# Antibody Fv variants against a Rhizobiaceae DUF1488 protein

The binder covers a patch of strands and adjoining loops on a DUF1488 domain-containing protein from Rhizobiaceae, where charged, polar and hydrophobic side chains mix. All structures and binding outcomes here are computed, not measured.

Target sequence: MPAIGAIWRAEIDAVEFHVDSGYRFVVHRNVFRTLRGSPAAGDICVAFAEAHGEAFLAAAQARIASDGSETTRAFHLNSRQVRRAMTGTSNRTAILREPGPR

Starting Fv: VH: QVQLVQSGAEVKKPGASVKVSCKAFGYISTLSEIHWVRQAPGQGLEWVGWISIKNGKTNYAQKFQGRVTMTRDTSISTAYMELSRLRSDDTAVYYCARHYYPEPSLDIWGQGTMVTVSS VL: DIQMTQSPSSVSASVGDRVTIACRASESIIFYLNWYQQRPGKAPQLLIYAASSLKSGVPSRFSGSGSGTDFTLTINSLQPEDFATYYCQQSLSFRLTFGGGTKLEIK

This is the structural model for those sequences.
């Protein structure tokens, strides 16, 4: 699965990645603690986001579809949004209607 | 190193259009936009809009909606800004600049193109 | 759109002085604040991105600080080449906005 280009932003204690034409997504460290069930350093948060890149991209795409606009560029993702994408991805693999990876 | 080189100065009459080019030398990442920023004589910087290198999507400042068109030709690494129905208060230096998402800034600027609109 | 307010609009200073320029956003821009220097007759040049990150090649006498809505640019031990106009600019929104500029002049 191709990398989503996640980077660590120490200034805000979060992972950042970009989708499409520069929509910016921020995922705070505490989201990774919730998803992993344990604390994580910044490099582990980035590694987790890359390992689950399909789910993070799906959550981001869903957020753009519901809240995107001409002016809104930056979004935060919470654990519920990411977990829903993880659960939805798992539940939908048997149907196999997804496009190829980007 | 990346350089942005713009087309030469233009003198136009009110009502005309101008098209300014911005050619990139060197590699420009698809995590980039080309922005256009203008500066009237003695004034500050005013953002006009941007075009995505990756997909050609654009975003324009409200005051230029309907008068500005930004395009790119990836085969010659060139972005364009066209401003129509020119008026005297469009007289300005027009800069192109690269915005790079991971270092979220206008980190590389063209030399500027003076556009003079006079009757 | 997000409004950016710089102060002061101009400042007179001597070589060796410490100068601080303020920039305020009309709403939180987190840390997506950049600083540019423009010498007369030249294109602007990036000094600082992401509020405090120094662009490669920029002298360490330049520093940036702040988050949210209030940001500062500090120049320690002013040099002759630092007399220029300084602009702040937000990149949180798709639609970028600049502050009005601060002209730094020799006293």
């Amino acid at each position: 699965m191709p990398a989503i280009g996640a980077i660590w932003r120490a200034e805000i204690d979060a992972v950042e990645f970009h989708v499409d034409s520069g929509y910016r997504f921020v995922v705070h460290r505490n989201v990774f603690r919730t998803l992993r069930g344990s604390p994580a350093a910044g490099d582990i948060c980035v590694a987790f986001a890359e390992a689950h890149g399909e789910a993070f991209l799906a959550a981001a795409q869903a957020r753009i579809a519901s809240d995107g606009s001409e002016t809104t560029r930056a979004f935060h993702l919470n654990s519920r949004q990411v977990r829903r994408a993880m659960t939805g991805t798992s539940n939908r693999t048997a149907i196999l209607r997804e496009p190829g990876p980007r | 190193q990346v350089q942005l080189v713009q087309s030469g100065a233009e003198v136009k009459k009110p009502g005309a259009s101008v098209k300014v080019s911005c050619k990139a030398f060197g590699y420009i990442s698809t995590l980039s936009e080309i922005h256009w920023v203008r500066q009237a004589p003695g004034q500050g910087l005013e953002w006009v809009g941007w075009i995505s290198i990756k997909n050609g999507k654009t975003n324009y400042a409200q005051k230029f909606q309907g008068r500005v068109t930004m395009t790119r030709d990836t085969s010659i690494s060139t972005a364009y800004m066209e401003l129509s129905r020119l008026r005297s208060d469009d007289t300005a230096v027009y800069y192109c600049a690269r915005h790079y998402y991971p270092e979220p800034s206008l980190d590389i600027w063209g030399q500027g193109t003076m556009v003079t609109v006079s009757s | 759109d997000i409004q950016m307010t710089q102060s002061p609009s101009s400042v007179s200073a001597s070589v060796g002085d410490r100068v601080t320029i303020a920039c305020r956003a009309s709403e939180s821009i987190i840390f997506y604040l950049n600083w540019y220097q423009q010498r007369p007759g030249k294109a602007p040049q990036l000094l600082i991105y992401a509020a405090s990150s120094l662009k490669s090649g920029v002298p360490s006498r330049f520093s940036g600080s702040g988050s949210g809505t209030d940001f500062t640019l500090t120049i320690n031990s002013l040099q002759p080449e630092d007399f220029a106009t300084y602009y702040c600019q937000q990149s949180l929104s798709f639609r970028l906005t600049f502050g009005g500029g601060t002209k730094l002049e020799i006293k």

Numbering is sequential along each chain. Binder residues are marked heavy or light; all others are the target's.

Step 1. Light Y32→F + light F94→K is predicted to bind worse than the starting design. CDR-L1 loses a hydroxyl, and CDR-L3 trades a ring for a positive charge. Neither design docks reliably, so contacts cannot explain the result.

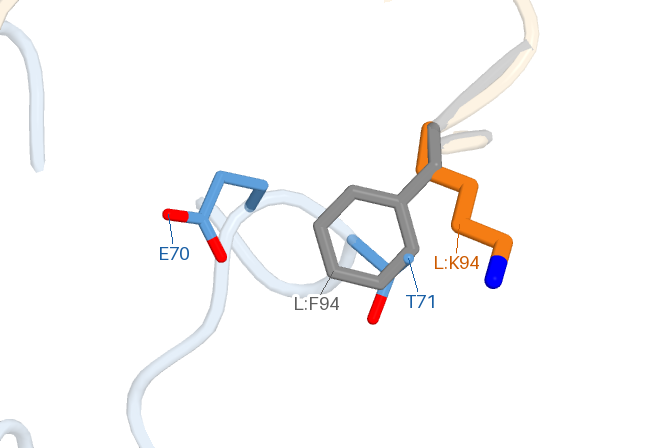
Light F94→K near target E70 and T71, with the old binder laid onto the new pose: old side chain gray, new one orange, target residues blue. The close-ups each come from a single predicted structure, whose polar contacts are dashed; only those that persist from model to model count as bonds in the text.

Step 2. Heavy H99→R has lower predicted affinity than the start. CDR-H3 gains a long cationic side chain, but the binder's placement remains too uncertain to assign contacts.

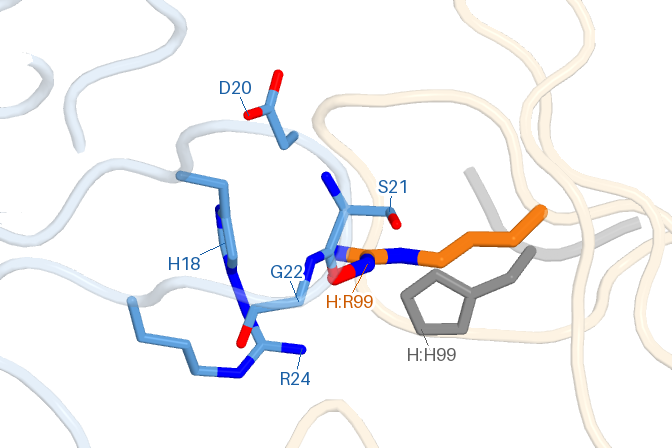
Heavy H99→R near target H18, D20 and R24, with the old binder laid onto the new pose.

Step 3. Compared with the start, heavy Y101→F + light F94→L shows a predicted loss of affinity. The substitutions remove a hydroxyl and an aromatic ring, again without a dependable pose to interpret.

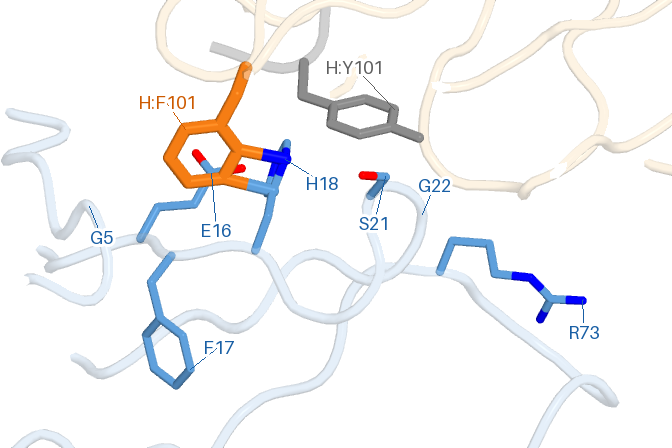
Heavy Y101→F near target E16, H18 and G22.

Step 4. For heavy H99→Y, the computed verdict is greatly improved binding. A previously uncertain pose becomes defined, with the tyrosine hydrogen bonding to target R24 and R73 and resting against R73. A phenol probably suits these arginines because it offers both a broad face and a hydroxyl without positive charge. This becomes the best design so far.

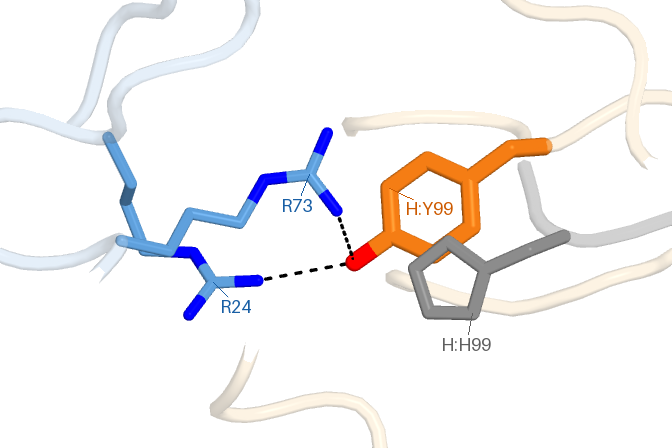
Heavy H99→Y with target R24 and R73.

Step 5. By the model's reckoning, heavy K54→V + light S53→Y binds about as well as the best design so far. The old residues only graze target D20 and E11, respectively. The valine now packs against D20, while the tyrosine lies against E11 and hydrogen bonds to it. These extra CDR-H2 and CDR-L2 contacts bring no evident net benefit, and neither substitution is kept.

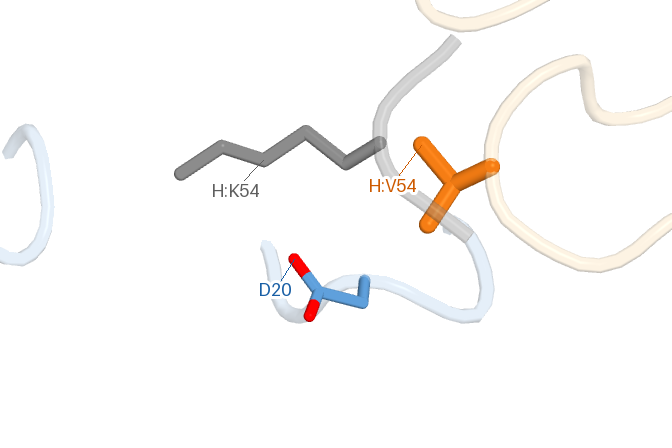
Heavy K54→V beside target D20.

Step 6. Heavy Y99→L + heavy P102→F comes out far worse in predicted binding than the best design so far. Previously the tyrosine engages target R24 and R73, while the proline meets I7 and hydrogen bonds through its backbone to R9. The variant has no reliable pose. Losing the phenol, replacing a rigid proline with a bulky ring, or both could be responsible.

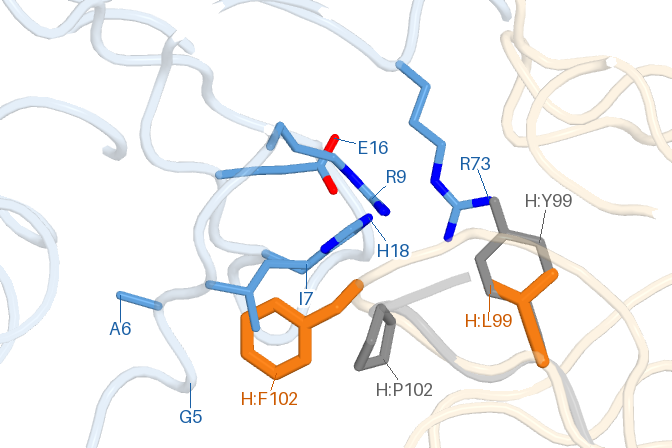
Heavy Y99→L + heavy P102→F laid onto the earlier pose, near target I7, R9 and R73.

Step 7. Light S93→W lowers predicted affinity. The CDR-L3 serine hydrogen bonds to the backbone of target T71; tryptophan instead leans on T71 and T72, and heavy Y99 loses its hydrogen bond to R73. Added bulk seems a poor exchange for a small, well-placed hydroxyl.

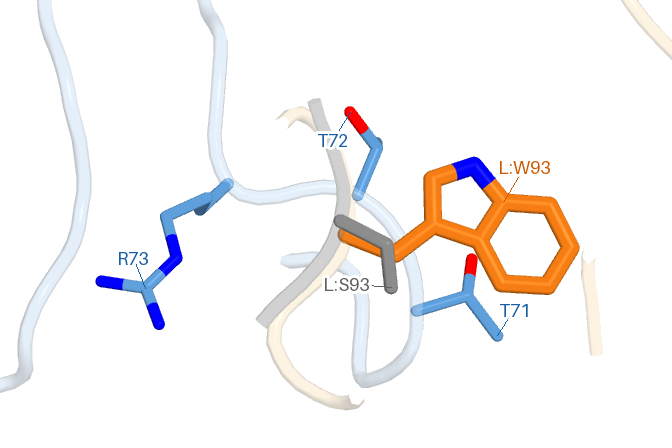
Light S93→W with target T71, T72 and R73.

Step 8. Against the best design so far, heavy L31→G + light F94→Y shows a large predicted loss of affinity. The leucine only brushes target I4 and G5, but the phenylalanine nestles among G22, Y23 and T71 to R73, with a backbone-to-backbone hydrogen bond to T71. The variant no longer docks convincingly. The added hydroxyl may fit poorly, although glycine could also loosen CDR-H1.

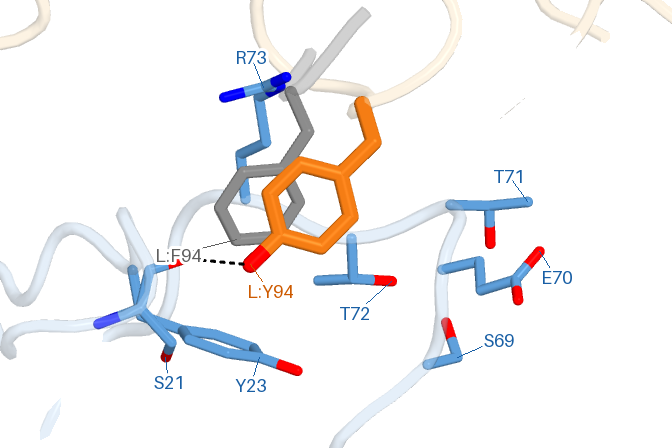
Light F94→Y near target Y23 and S69 to R73.

Step 9. The modelled verdict on heavy L31→Y is weaker binding. Leucine's faint contact with target I4 and G5 gives way to a larger ring with no lasting partner. So small a contact change does not fully explain the decline.

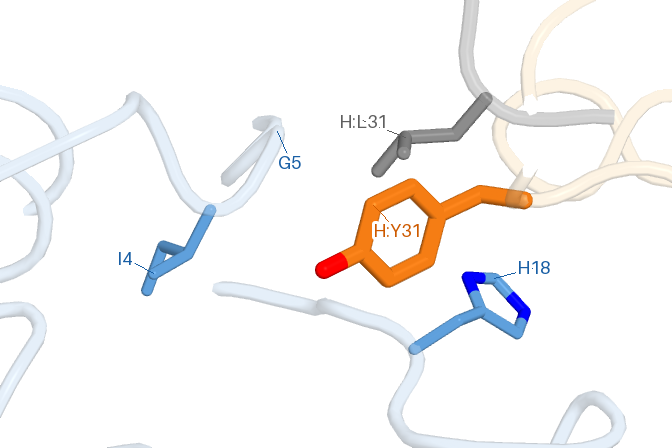
Heavy L31→Y near target I4, G5 and H18.

Step 10. The model rates light L92→D a stronger binder than the best design so far. Leucine merely skims target R24, R73 and A74, whereas aspartate forms a salt bridge with R24. Heavy Y99 loses its hydrogen bond to R73, but the new charge pair apparently outweighs that. The substitution is carried forward.

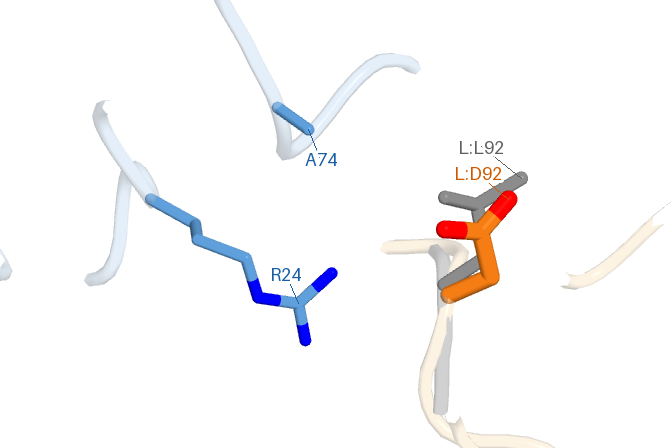
Light L92→D with target R24 and A74.

Step 11. Heavy Y99→V is predicted to bind far worse than the best design so far. Tyrosine lies against target R73, while the short, branched valine holds no steady contact. A salt bridge appears between heavy E103 and target R9 but does not compensate. This suggests that the ring's reach and packing matter even without its hydrogen bond to R73.

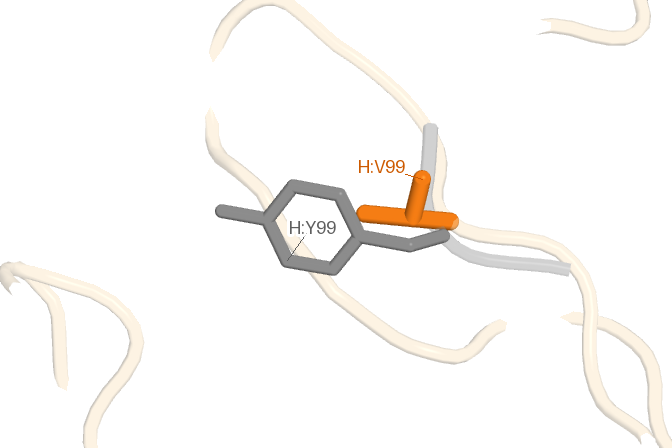
Heavy Y99→V, with the old binder laid onto the new pose and no target residue near enough to draw.

Step 12. Heavy S52→N + heavy P104→S raises predicted affinity. In CDR-H2, serine scarcely reaches target D20, while the longer asparagine hydrogen bonds to its backbone. In CDR-H3, proline's glancing contacts with R9 and R24 give way to a serine hydrogen bond to R24. Either new bond could account for the gain, and both substitutions are kept.

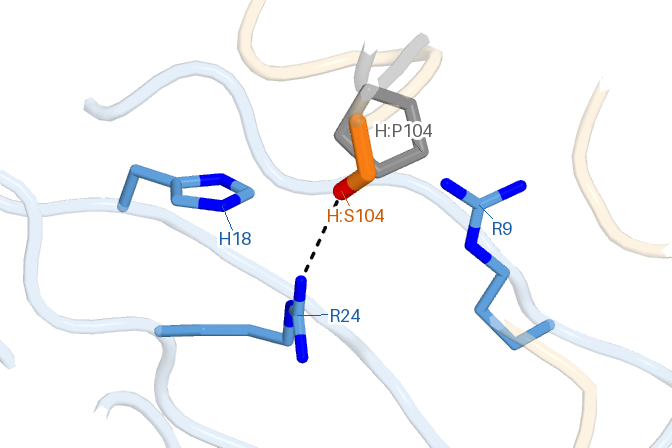
Heavy P104→S with target R9, H18 and R24.

Step 13. Relative to the best design so far, light S91→D shows a computed loss of affinity. Its backbone hydrogen bond to target R24 persists, and the aspartate adds a salt bridge to R24, but light D92 loses its own. The neighboring carboxylates probably compete for one arginine and may repel each other.

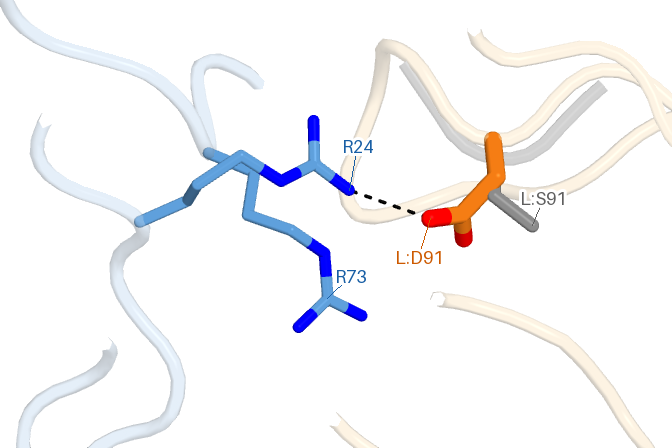
Light S91→D with target R24 and R73.

Step 14. For heavy Y101→N + light F94→Y, predicted binding worsens greatly. The original rings cover target H18 and G22 from the heavy side, and G22, Y23 and E70 to R73 from the light side. Afterward no pose is trustworthy. Light F94→Y again accompanies a large loss, as in step 8, but removing the heavy-chain ring could also explain this one.

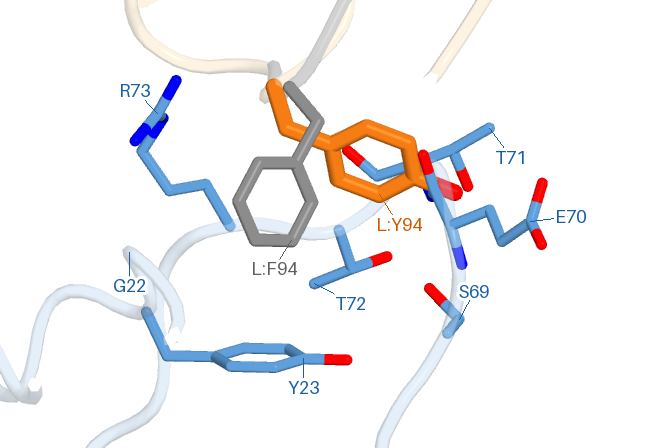
Light F94→Y laid onto the earlier pose, near target G22, Y23 and S69 to R73.

Step 15. By the model's estimate, heavy Y101→R is a far weaker binder than the best design so far. Tyrosine packs against target H18 and G22; arginine keeps only H18, and the pose shifts. Heavy W50 now meets S21, light I2 meets R73, and light E27 forms a salt bridge with R73. However, R73 loses its salt bridge with heavy E33 and its packing with heavy Y99, and heavy N59 loses its hydrogen bond to the E70 backbone. The ring appears to help seat the whole heavy chain.

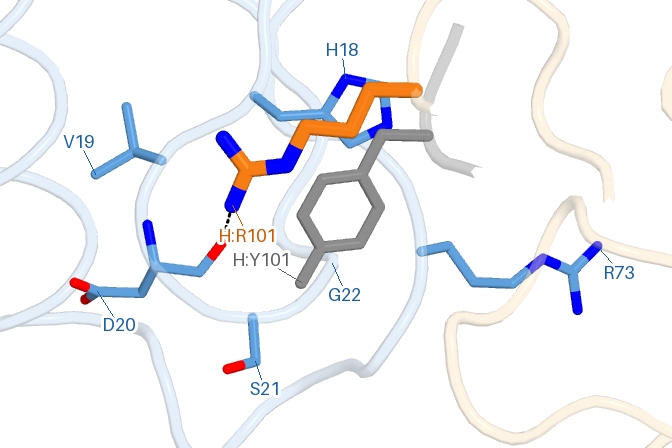
Heavy Y101→R near target H18, G22 and R73.

The best design overall comes from step 12 and carries heavy S52→N + heavy H99→Y + heavy P104→S + light L92→D. It has a confidently modelled interface and is predicted to bind far better than the start.

Final Fv: VH: QVQLVQSGAEVKKPGASVKVSCKAFGYISTLSEIHWVRQAPGQGLEWVGWINIKNGKTNYAQKFQGRVTMTRDTSISTAYMELSRLRSDDTAVYYCARYYYPESSLDIWGQGTMVTVSS VL: DIQMTQSPSSVSASVGDRVTIACRASESIIFYLNWYQQRPGKAPQLLIYAASSLKSGVPSRFSGSGSGTDFTLTINSLQPEDFATYYCQQSDSFRLTFGGGTKLEIK

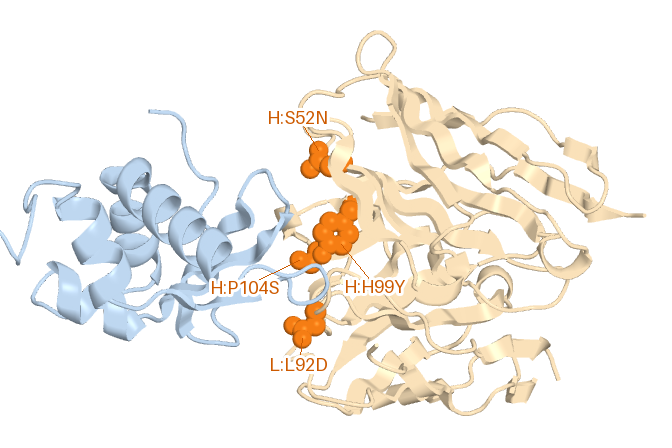
The final complex, with the target pale blue, the binder pale orange and side chains that differ from the start as orange spheres.

The predictions favor a binder built around target R24 and R73. For R73, that means a tyrosine at heavy 99 to pack against it, with heavy E33 supplying a salt bridge. For R24, it means one carboxylate at light 92, supported by light Y32 packing and the light S91 backbone. Asparagine at heavy 52 and serine at heavy 104, favored as a pair, add hydrogen bonds to D20 and R24.

The predictions also favor tyrosine at heavy 101 over target H18 and G22, and a small hydrogen-bonding side chain at light 93 beside T71. Light F94 makes the broadest contact and is best retained, though it is never changed alone. Avoid short aliphatic side chains at heavy 99, arginine at heavy 99 or 101, a second acid at light 91, and large rings at light 93 or heavy 31.